The target is a DinB family protein from Stenotrophomonas.

Target sequence: MNDLVELMRHKRWIDGSYLELATSATLEGKPELQRELLYWLNHIHIVDQIFYCHLIGKAHGFSSTVSDEVPEANDLRECMLDLDESLIALSEQLNSHAAAASISFRFTDGADGRMTRSQMLLHLSTHGLYHLAVSGAHLTKKGIAIPPMLLTTML

Starting nanobody sequence: EVQLVESGGGLVQPGGSLRLSCTTSTSISKIFELGWYRQAPGKQRELVASILRMGNINYADSMKGRFTISRDNARNTVFLEMNNLTTEDTAVYYCNAYILGTRTGAKDYWGQGTQVTVSS

This is the structural model for those sequences.
Amino acid sequence: MNDLVELMRHKRWIDGSYLELATSATLEGKPELQRELLYWLNHIHIVDQIFYCHLIGKAHGFSSTVSDEVPEANDLRECMLDLDESLIALSEQLNSHAAAASISFRFTDGADGRMTRSQMLLHLSTHGLYHLAVSGAHLTKKGIAIPPMLLTTML
Amino acid sequence: EVQLVESGGGLVQPGGSLRLSCTTSTSISKIFELGWYRQAPGKQRELVASILRMGNINYADSMKGRFTISRDNARNTVFLEMNNLTTEDTAVYYCNAYILGTRTGAKDYWGQGTQVTVSS
């Protein structure tokens, strides 16, 4: 199994875990915390969509990676997990030559970017993990039990 | 399996307007990207406009300001309003749905197309 597949499966696992928390009775009883978590999950999902579109050669149409509109939790869960499945499938289909090939693109702020496909997938793994770890620390300070996130726990 | 049915094509004079409709057999909320493409005789199929599930919209540069994509989630319908049409807009217009989470990762579904003819 290639390492990019493992990382995309890890991403699905932590996204799914935090989406489950976001839809739980615990957070439905705490709407400010729920909204905060959904905001960052949505940010992760926007970035996922942007890079997924670059990976498959489609335009994405986003002008920003953040949105003041916080989506309904079950809608975000469905969208985000569907995309995570597609990222796993893409990583499974990616041979080493295609993974090393560079894609030129433009960031939402207008800056030019150039990354390999493997670098894009690595970014989605580390970017998602970063934001969920920050969210998890905040939730812990508020007395909320958070799901595990370490790769060794998933394996 | 997703089915897409276009309607609203026809003959129109230059400067005229048309509204195309595409009804999907599945809930629009399950479709990652809905789009309109067109193919003129002797040309490759090209994107006209698309709308992603979260509402963000893409237009081909030549269509900006003349064409508007929209959707009605309750009716499972996506629309293309075309204004100030010219003979260069003559083409078969196709509805497209791009769906994630399939066994192979994602899949495109296409309608049969609807003819738009702009002629004096």
């Amino acid at each position: 199994m290639n390492d990019l597949v493992e990382l995309m499966r890890h991403k699905r696992w932590i996204d799914g875990s935090y989406l489950e928390l976001a839809t739980s009775a615990t957070l439905e009883g705490k709407p400010e915390l729920q909204r905060e978590l959904l905001y960052w999950l949505n940010h992760i999902h926007i970035v996922d969509q942007i890079f997924y579109c670059h990976l498959i050669g489609k335009a994405h149409g986003f002008s920003s990676t953040v949105s003041d509109e916080v989506p309904e939790a079950n809608d975000l869960r469905e969208c985000m997990l569907d995309l995570d499945e597609s990222l796993i499938a893409l990583s499974e289909q990616l041979n080493s030559h295609a993974a090393a090939a560079s894609i030129s693109f433009r960031f939402t702020d207008g800056a030019d970017g150039r990354m390999t496909r493997s670098q894009m997938l690595l970014h989605l793994s580390t970017h998602g993990l970063y934001h969920l770890a920050v969210s998890g620390a905040h939730l812990t300070k508020k007395g909320i039990a958070i799901p595990p996130m370490l790769l060794t726990t998933m394996l | 399996e997703v089915q897409l049915v276009e309607s609203g094509g026809g003959l129109v004079q230059p400067g005229g307007s048309l509204r195309l409709s595409c009804t999907t057999s599945t809930s629009i909320s399950k479709i990652f990207e809905l789009g309109w493409y067109r193919q003129a005789p002797g040309k490759q199929r090209e994107l006209v406009a698309s709308i992603l599930r979260m509402g963000n919209i893409n237009y081909a540069d030549s269509m900006k300001g003349r064409f508007t994509i929209s959707r009605d989630n309750a009716r499972n319908t996506v629309f293309l309003e075309m204004n100030n049409l010219t003979t260069e807009d003559t083409a078969v217009y196709y509805c497209n749905a791009y769906i994630l989470g399939t066994r192979t990762g994602a899949k495109d579904y296409w309608g049969q197309g609807t003819q738009v003819t702009v002629s004096s």

Every structure and binding outcome here comes from computation rather than experiment.

The first candidate carried R53→K in the binder's CDR2, and its predicted binding was an improvement on the starting design. Lysine did what arginine had done, resting against target C79 and forming a salt bridge with target D82. The differences lay elsewhere. Binder L52 now met target F62, and binder M54 settled against target P71 and L76. Meanwhile, binder K30 lost its salt bridge to target E78, binder F32 left target Q49, and binder N58 lost a hydrogen bond to the backbone of target A59. The smaller cation may have let the loop seat its hydrophobic residues better while keeping the charge pair. This candidate became the parent, the best design so far and the base for further mutations.

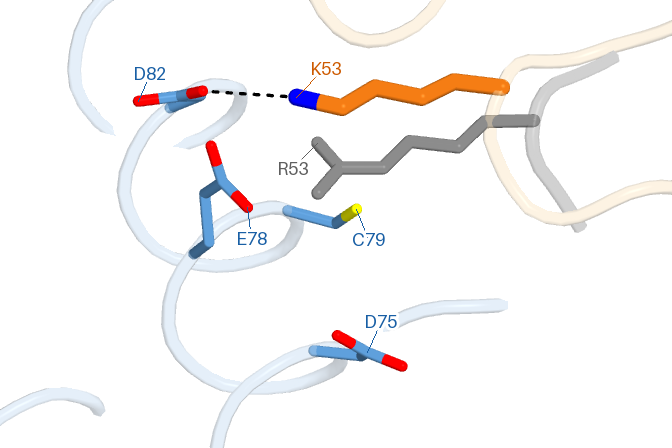
R53→K beside target D75, E78, C79 and D82, with the old side chain in gray, the new one in orange and target residues in blue. Throughout, dashed lines are the polar contacts of just the one model drawn; a bond that most other predictions lack is treated as absent in the text.

With Y98→M in CDR3, modelled binding fell far short of the parent's. The tyrosine had hydrogen-bonded to target Y52 and lain against target Y52, I56 and K58, whereas methionine reached only K58. Binder F32 also traded target Y52 and C53 for Q49, and binder K53 lost its salt bridge. A backbone hydrogen bond from binder G105 to target S86 did not make up for this. A flexible chain seemed a poor substitute for a broad, flat ring, and Y98 was kept.

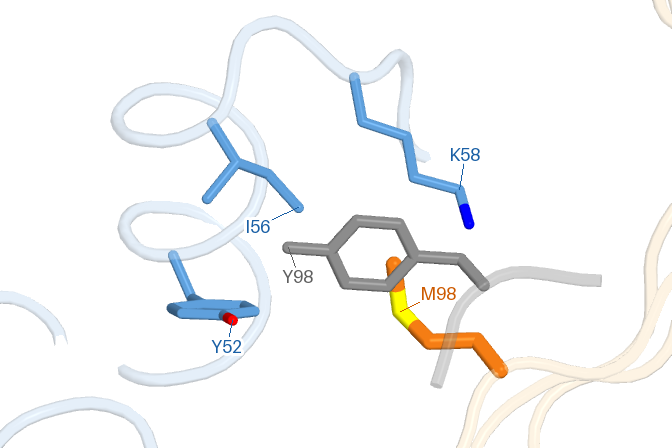
Y98→M with target Y52, I56 and K58.

The Y98→I candidate was predicted to bind the target far worse than the parent. It could not be placed reliably on the target, so there were no new contacts to interpret. Isoleucine is hydrophobic but short and branched, and it plausibly could not cover the surface that the ring had spanned. The parent stood.

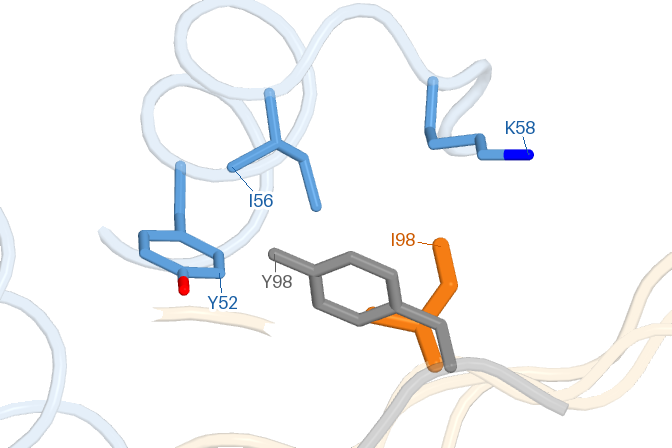
Y98→I shown with target Y52, I56 and K58.

For E33→M in CDR1, the computed binding outcome was a large gain over the parent. The glutamate had formed a salt bridge with target K58 in the starting design, but in the parent it only grazed target K58 and A59. Methionine lay against K58, and binder F32 regained its contact with target Q49. Lysine has a long hydrocarbon stem beneath its charged tip, so a nonpolar neighbor can suit it. The mutation probably replaced a poorly paired charge, costly to strip of water, with useful packing. R53→K + E33→M became the parent.

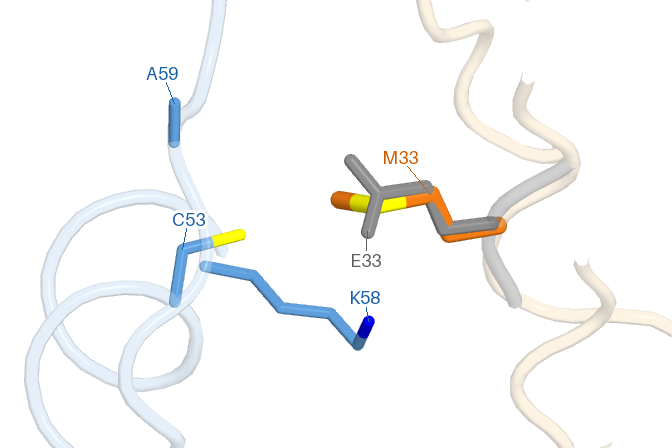
E33→M near target C53, K58 and A59.

The next candidate, M54→E in CDR2, showed a steep regression from the parent in predicted binding. Methionine had nestled against target P71, L76 and C79, a largely nonpolar patch. Glutamate left that patch and merely brushed target Q49 and F62, while binder L100 lost contact with target S86. A carboxylate would find little on such a patch to replace the water around it, which likely contributed to the loss. The mutation was dropped.

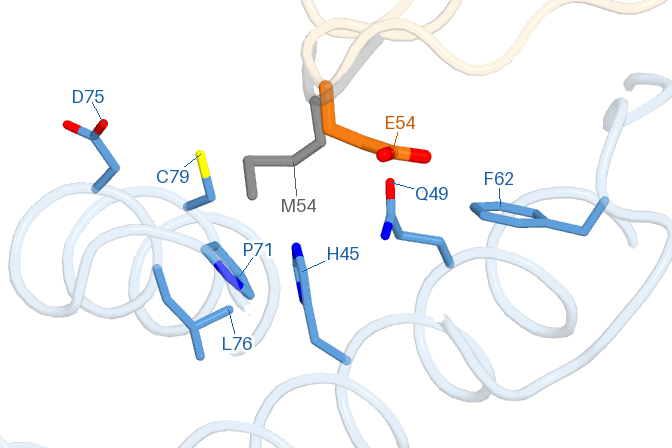
M54→E among target residues including Q49, F62, P71, L76 and C79.

The M54→S candidate's modelled binding underperformed the parent's by a wide margin. Serine likewise gave up target P71, L76 and C79 for a faint touch on Q49 and F62. In addition, binder F32 lost target Q49 and binder N58 lost target H60. Because a small neutral residue also fared badly, charge alone could not explain the results at this position. The simpler inference was that the patch needed methionine's nonpolar reach, and M54 stayed.

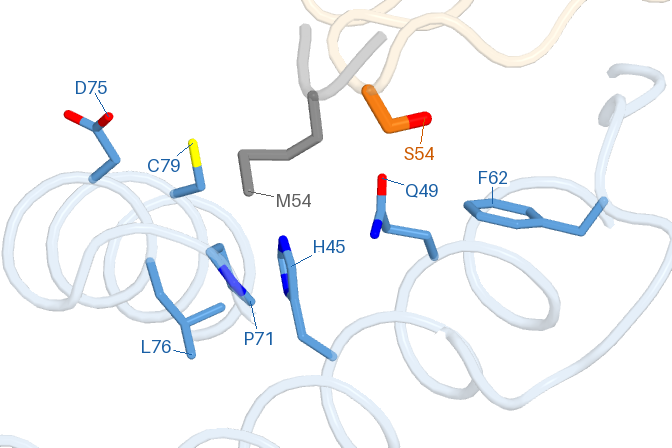
M54→S with target residues including Q49, F62, P71, L76 and C79.

Back in CDR3, the Y98→K candidate was expected to bind far more weakly than the parent. The new lysine still touched target K58, but it brought like charges together and abandoned target Y52 and I56. Target K58 also lost its packing with binder M33 and its salt bridge with binder D108, and binder F32 slipped from target Q49. The backbone of binder A106 did gain a hydrogen bond to target Y52. Repulsion probably compounded the loss of the ring, and the parent was retained.

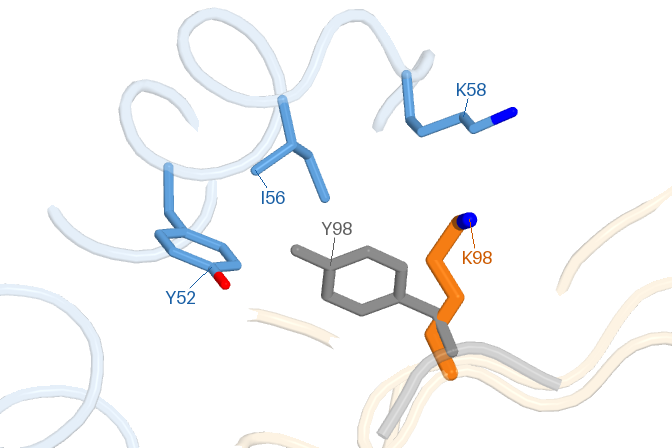
Y98→K beside target Y52, I56 and K58.

The predicted binding outcome for G101→S in CDR3, set against the parent, was a wash. The glycine backbone had hydrogen-bonded to target S86, while serine made no lasting contact with the target. That bond apparently contributed little, as can happen when water serves equally well as a partner. The parent kept G101.

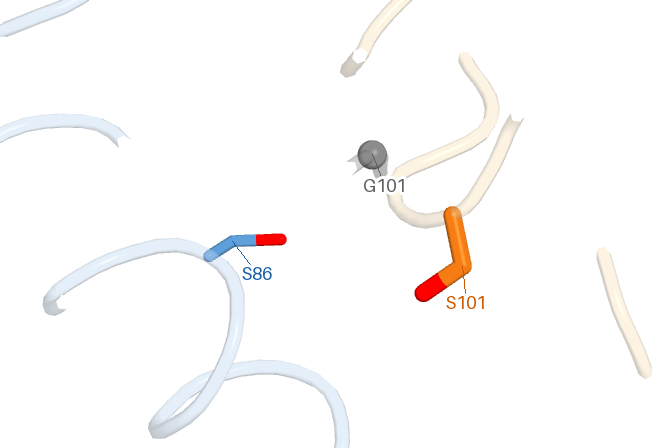
G101→S and target S86.

Y98→F in CDR3 brought essentially no change from the parent in computed binding. Without the hydroxyl, the hydrogen bond to target Y52 disappeared, as did the backbone bond from binder G101 to target S86. Yet phenylalanine preserved the packing against target Y52, I56 and K58. Read alongside the methionine, isoleucine and lysine candidates, this suggested that the aromatic ring was what mattered and the hydroxyl was dispensable. With no advantage to carry forward, Y98 remained.

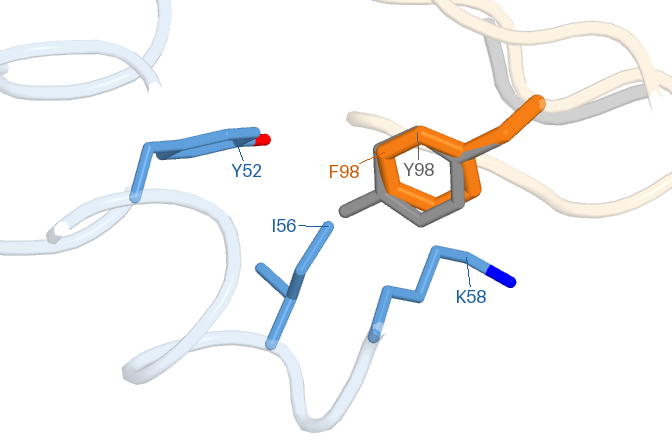
Y98→F alongside target Y52, I56 and K58.

With D108→N in CDR3, predicted binding trailed the parent's. Aspartate had formed a salt bridge with target K58, which asparagine scarcely reached, and binder F32 lost its contact with target Q49. Since asparagine is nearly the same size and shape as aspartate, the comparison pointed to the negative charge as the useful feature. D108 was kept.

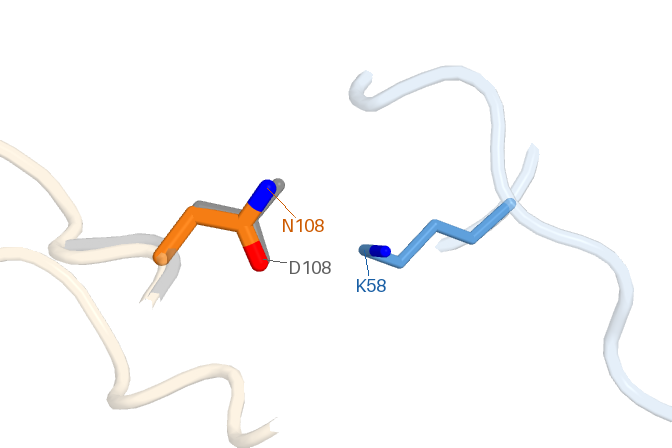
D108→N next to target K58.

The N56→Q candidate, altered in CDR2, was modelled to bind about as well as the parent. Asparagine had leaned on F62 in a target loop. The longer glutamine kept that contact, extended it to target G61 and hydrogen-bonded to the G61 backbone. The cost of ordering and desolvating a flexible polar side chain may have cancelled the benefit. The mutation was not carried forward.

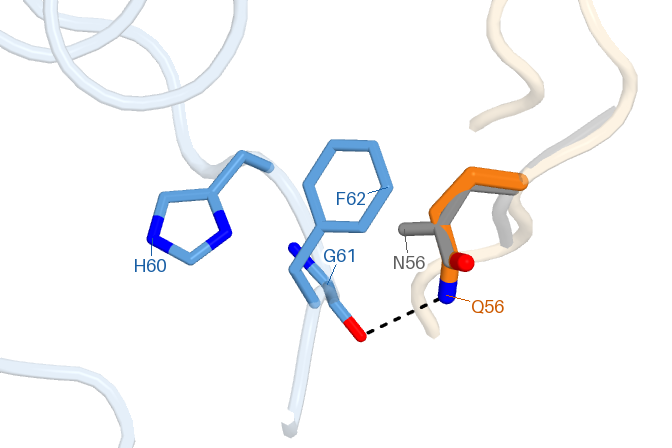
N56→Q beside target H60, G61 and F62.

For T102→E in CDR3, the computed binding outcome was a draw with the parent. Threonine had only skimmed target E85, A89 and Q93, and glutamate found no consistent partner. The position probably faced mostly solvent, where an added charge would neither help nor hurt much. The parent was unchanged.

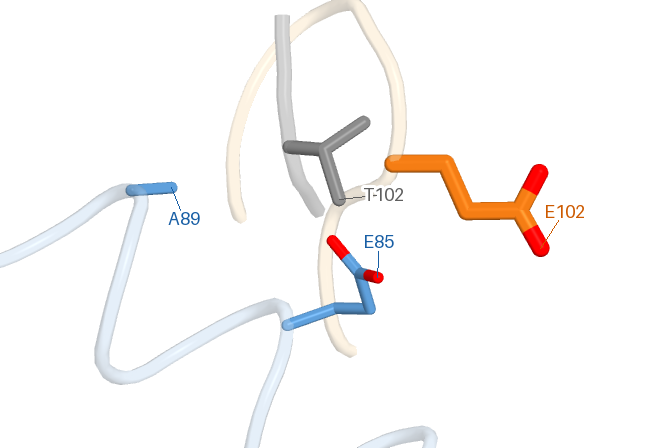
T102→E with target E85 and A89.

Another CDR3 candidate, G105→Y, showed no real change from the parent in predicted binding. Glycine had hardly touched target Q93, and tyrosine rested against it. A ring laid on a flexible polar side chain, apparently at the rim of the site, may have buried too little nonpolar surface to matter. G105 stayed in place.

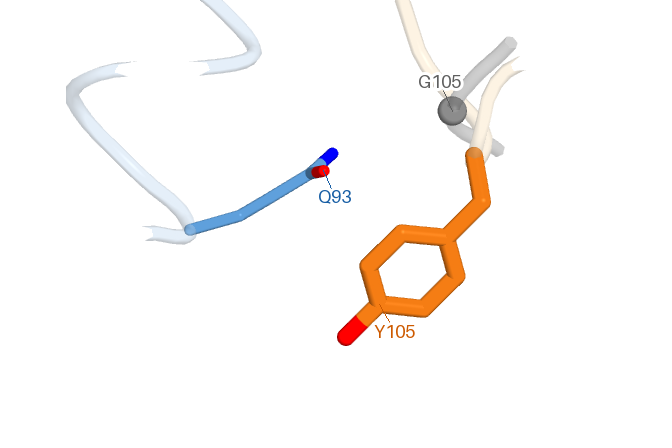
G105→Y and target Q93.

The modelled binding of the L52→F candidate, in CDR2, lagged far behind the parent's. Leucine had contacted target F62, while phenylalanine reached target Q49, C53 and H60 as well. Binder L47 also gained contact with target A59, and binder M54 with target D75. These added contacts did not explain the loss. The larger, rigid ring might have crowded the site or shielded polar groups from water, but that remained conjecture. L52 was retained.

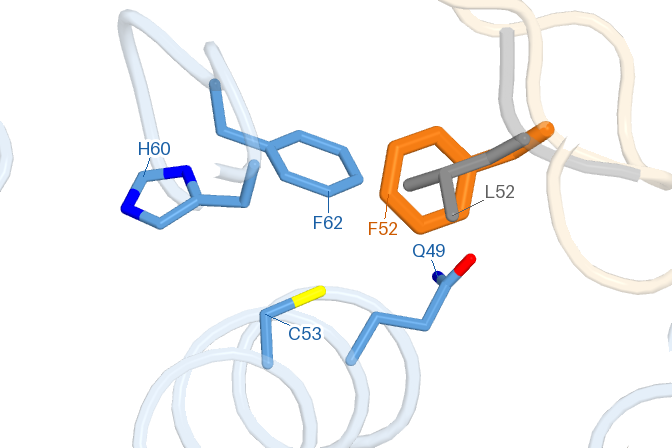
L52→F among target Q49, C53, H60 and F62.

The N56→H candidate in CDR2 was predicted to bind about as well as the parent. Where asparagine had simply rested on target F62, histidine lay against target G61 and F62 and hydrogen-bonded to their backbones. As with glutamine, new bonds to this loop brought no net benefit, perhaps because they only replaced bonds to water. The parent kept N56.

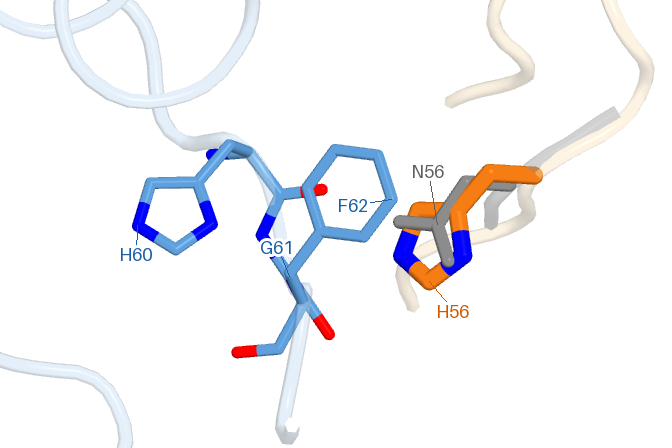
N56→H with target H60, G61 and F62.

The best design overall was R53→K + E33→M. It was predicted to bind far better than the starting nanobody, and its interface was modelled with confidence.

Final nanobody sequence: EVQLVESGGGLVQPGGSLRLSCTTSTSISKIFMLGWYRQAPGKQRELVASILKMGNINYADSMKGRFTISRDNARNTVFLEMNNLTTEDTAVYYCNAYILGTRTGAKDYWGQGTQVTVSS

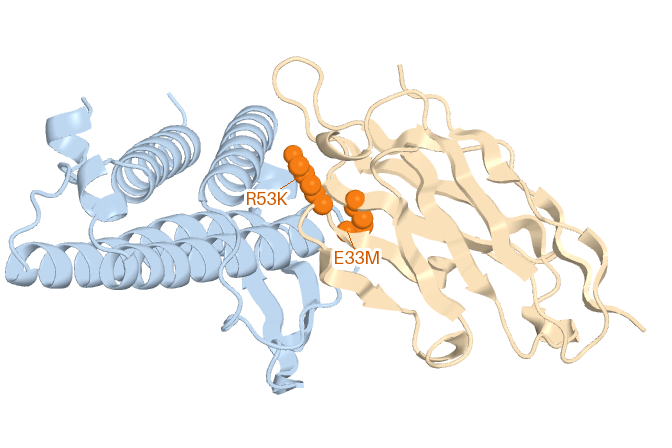
The whole final complex, with the target in pale blue, the binder in pale orange and the side chains changed by R53→K + E33→M as orange spheres.

Taken together, the predictions favored a binder that engaged both the stem and the charge of target K58. That meant methionine rather than glutamate at binder position 33 and a negative charge at 108, with binder Y37 and N96 supplying hydrogen bonds. Binder position 98 needed an aromatic ring, either tyrosine or phenylalanine, across target Y52, I56 and K58. In CDR2, the predictions preferred leucine at 52 against target F62, lysine at 53 paired with target D82, and a long nonpolar side chain at 54 on target P71, L76 and C79. Binder F32 and L100 added packing around target Y52 and L83, although neither was varied.

The predictions disfavored a non-aromatic residue at binder position 98, including a positive one beside target K58. They also went against a small polar or acidic residue at 54, a neutral amide at 108 and a bulkier ring at 52. Binder positions 56, 101, 102 and 105 tolerated the mutations tried but gained nothing from them, even when contacts were added. On this target, well-fitted nonpolar packing and well-placed charge pairs appeared to count for more in predicted binding than extra hydrogen bonds.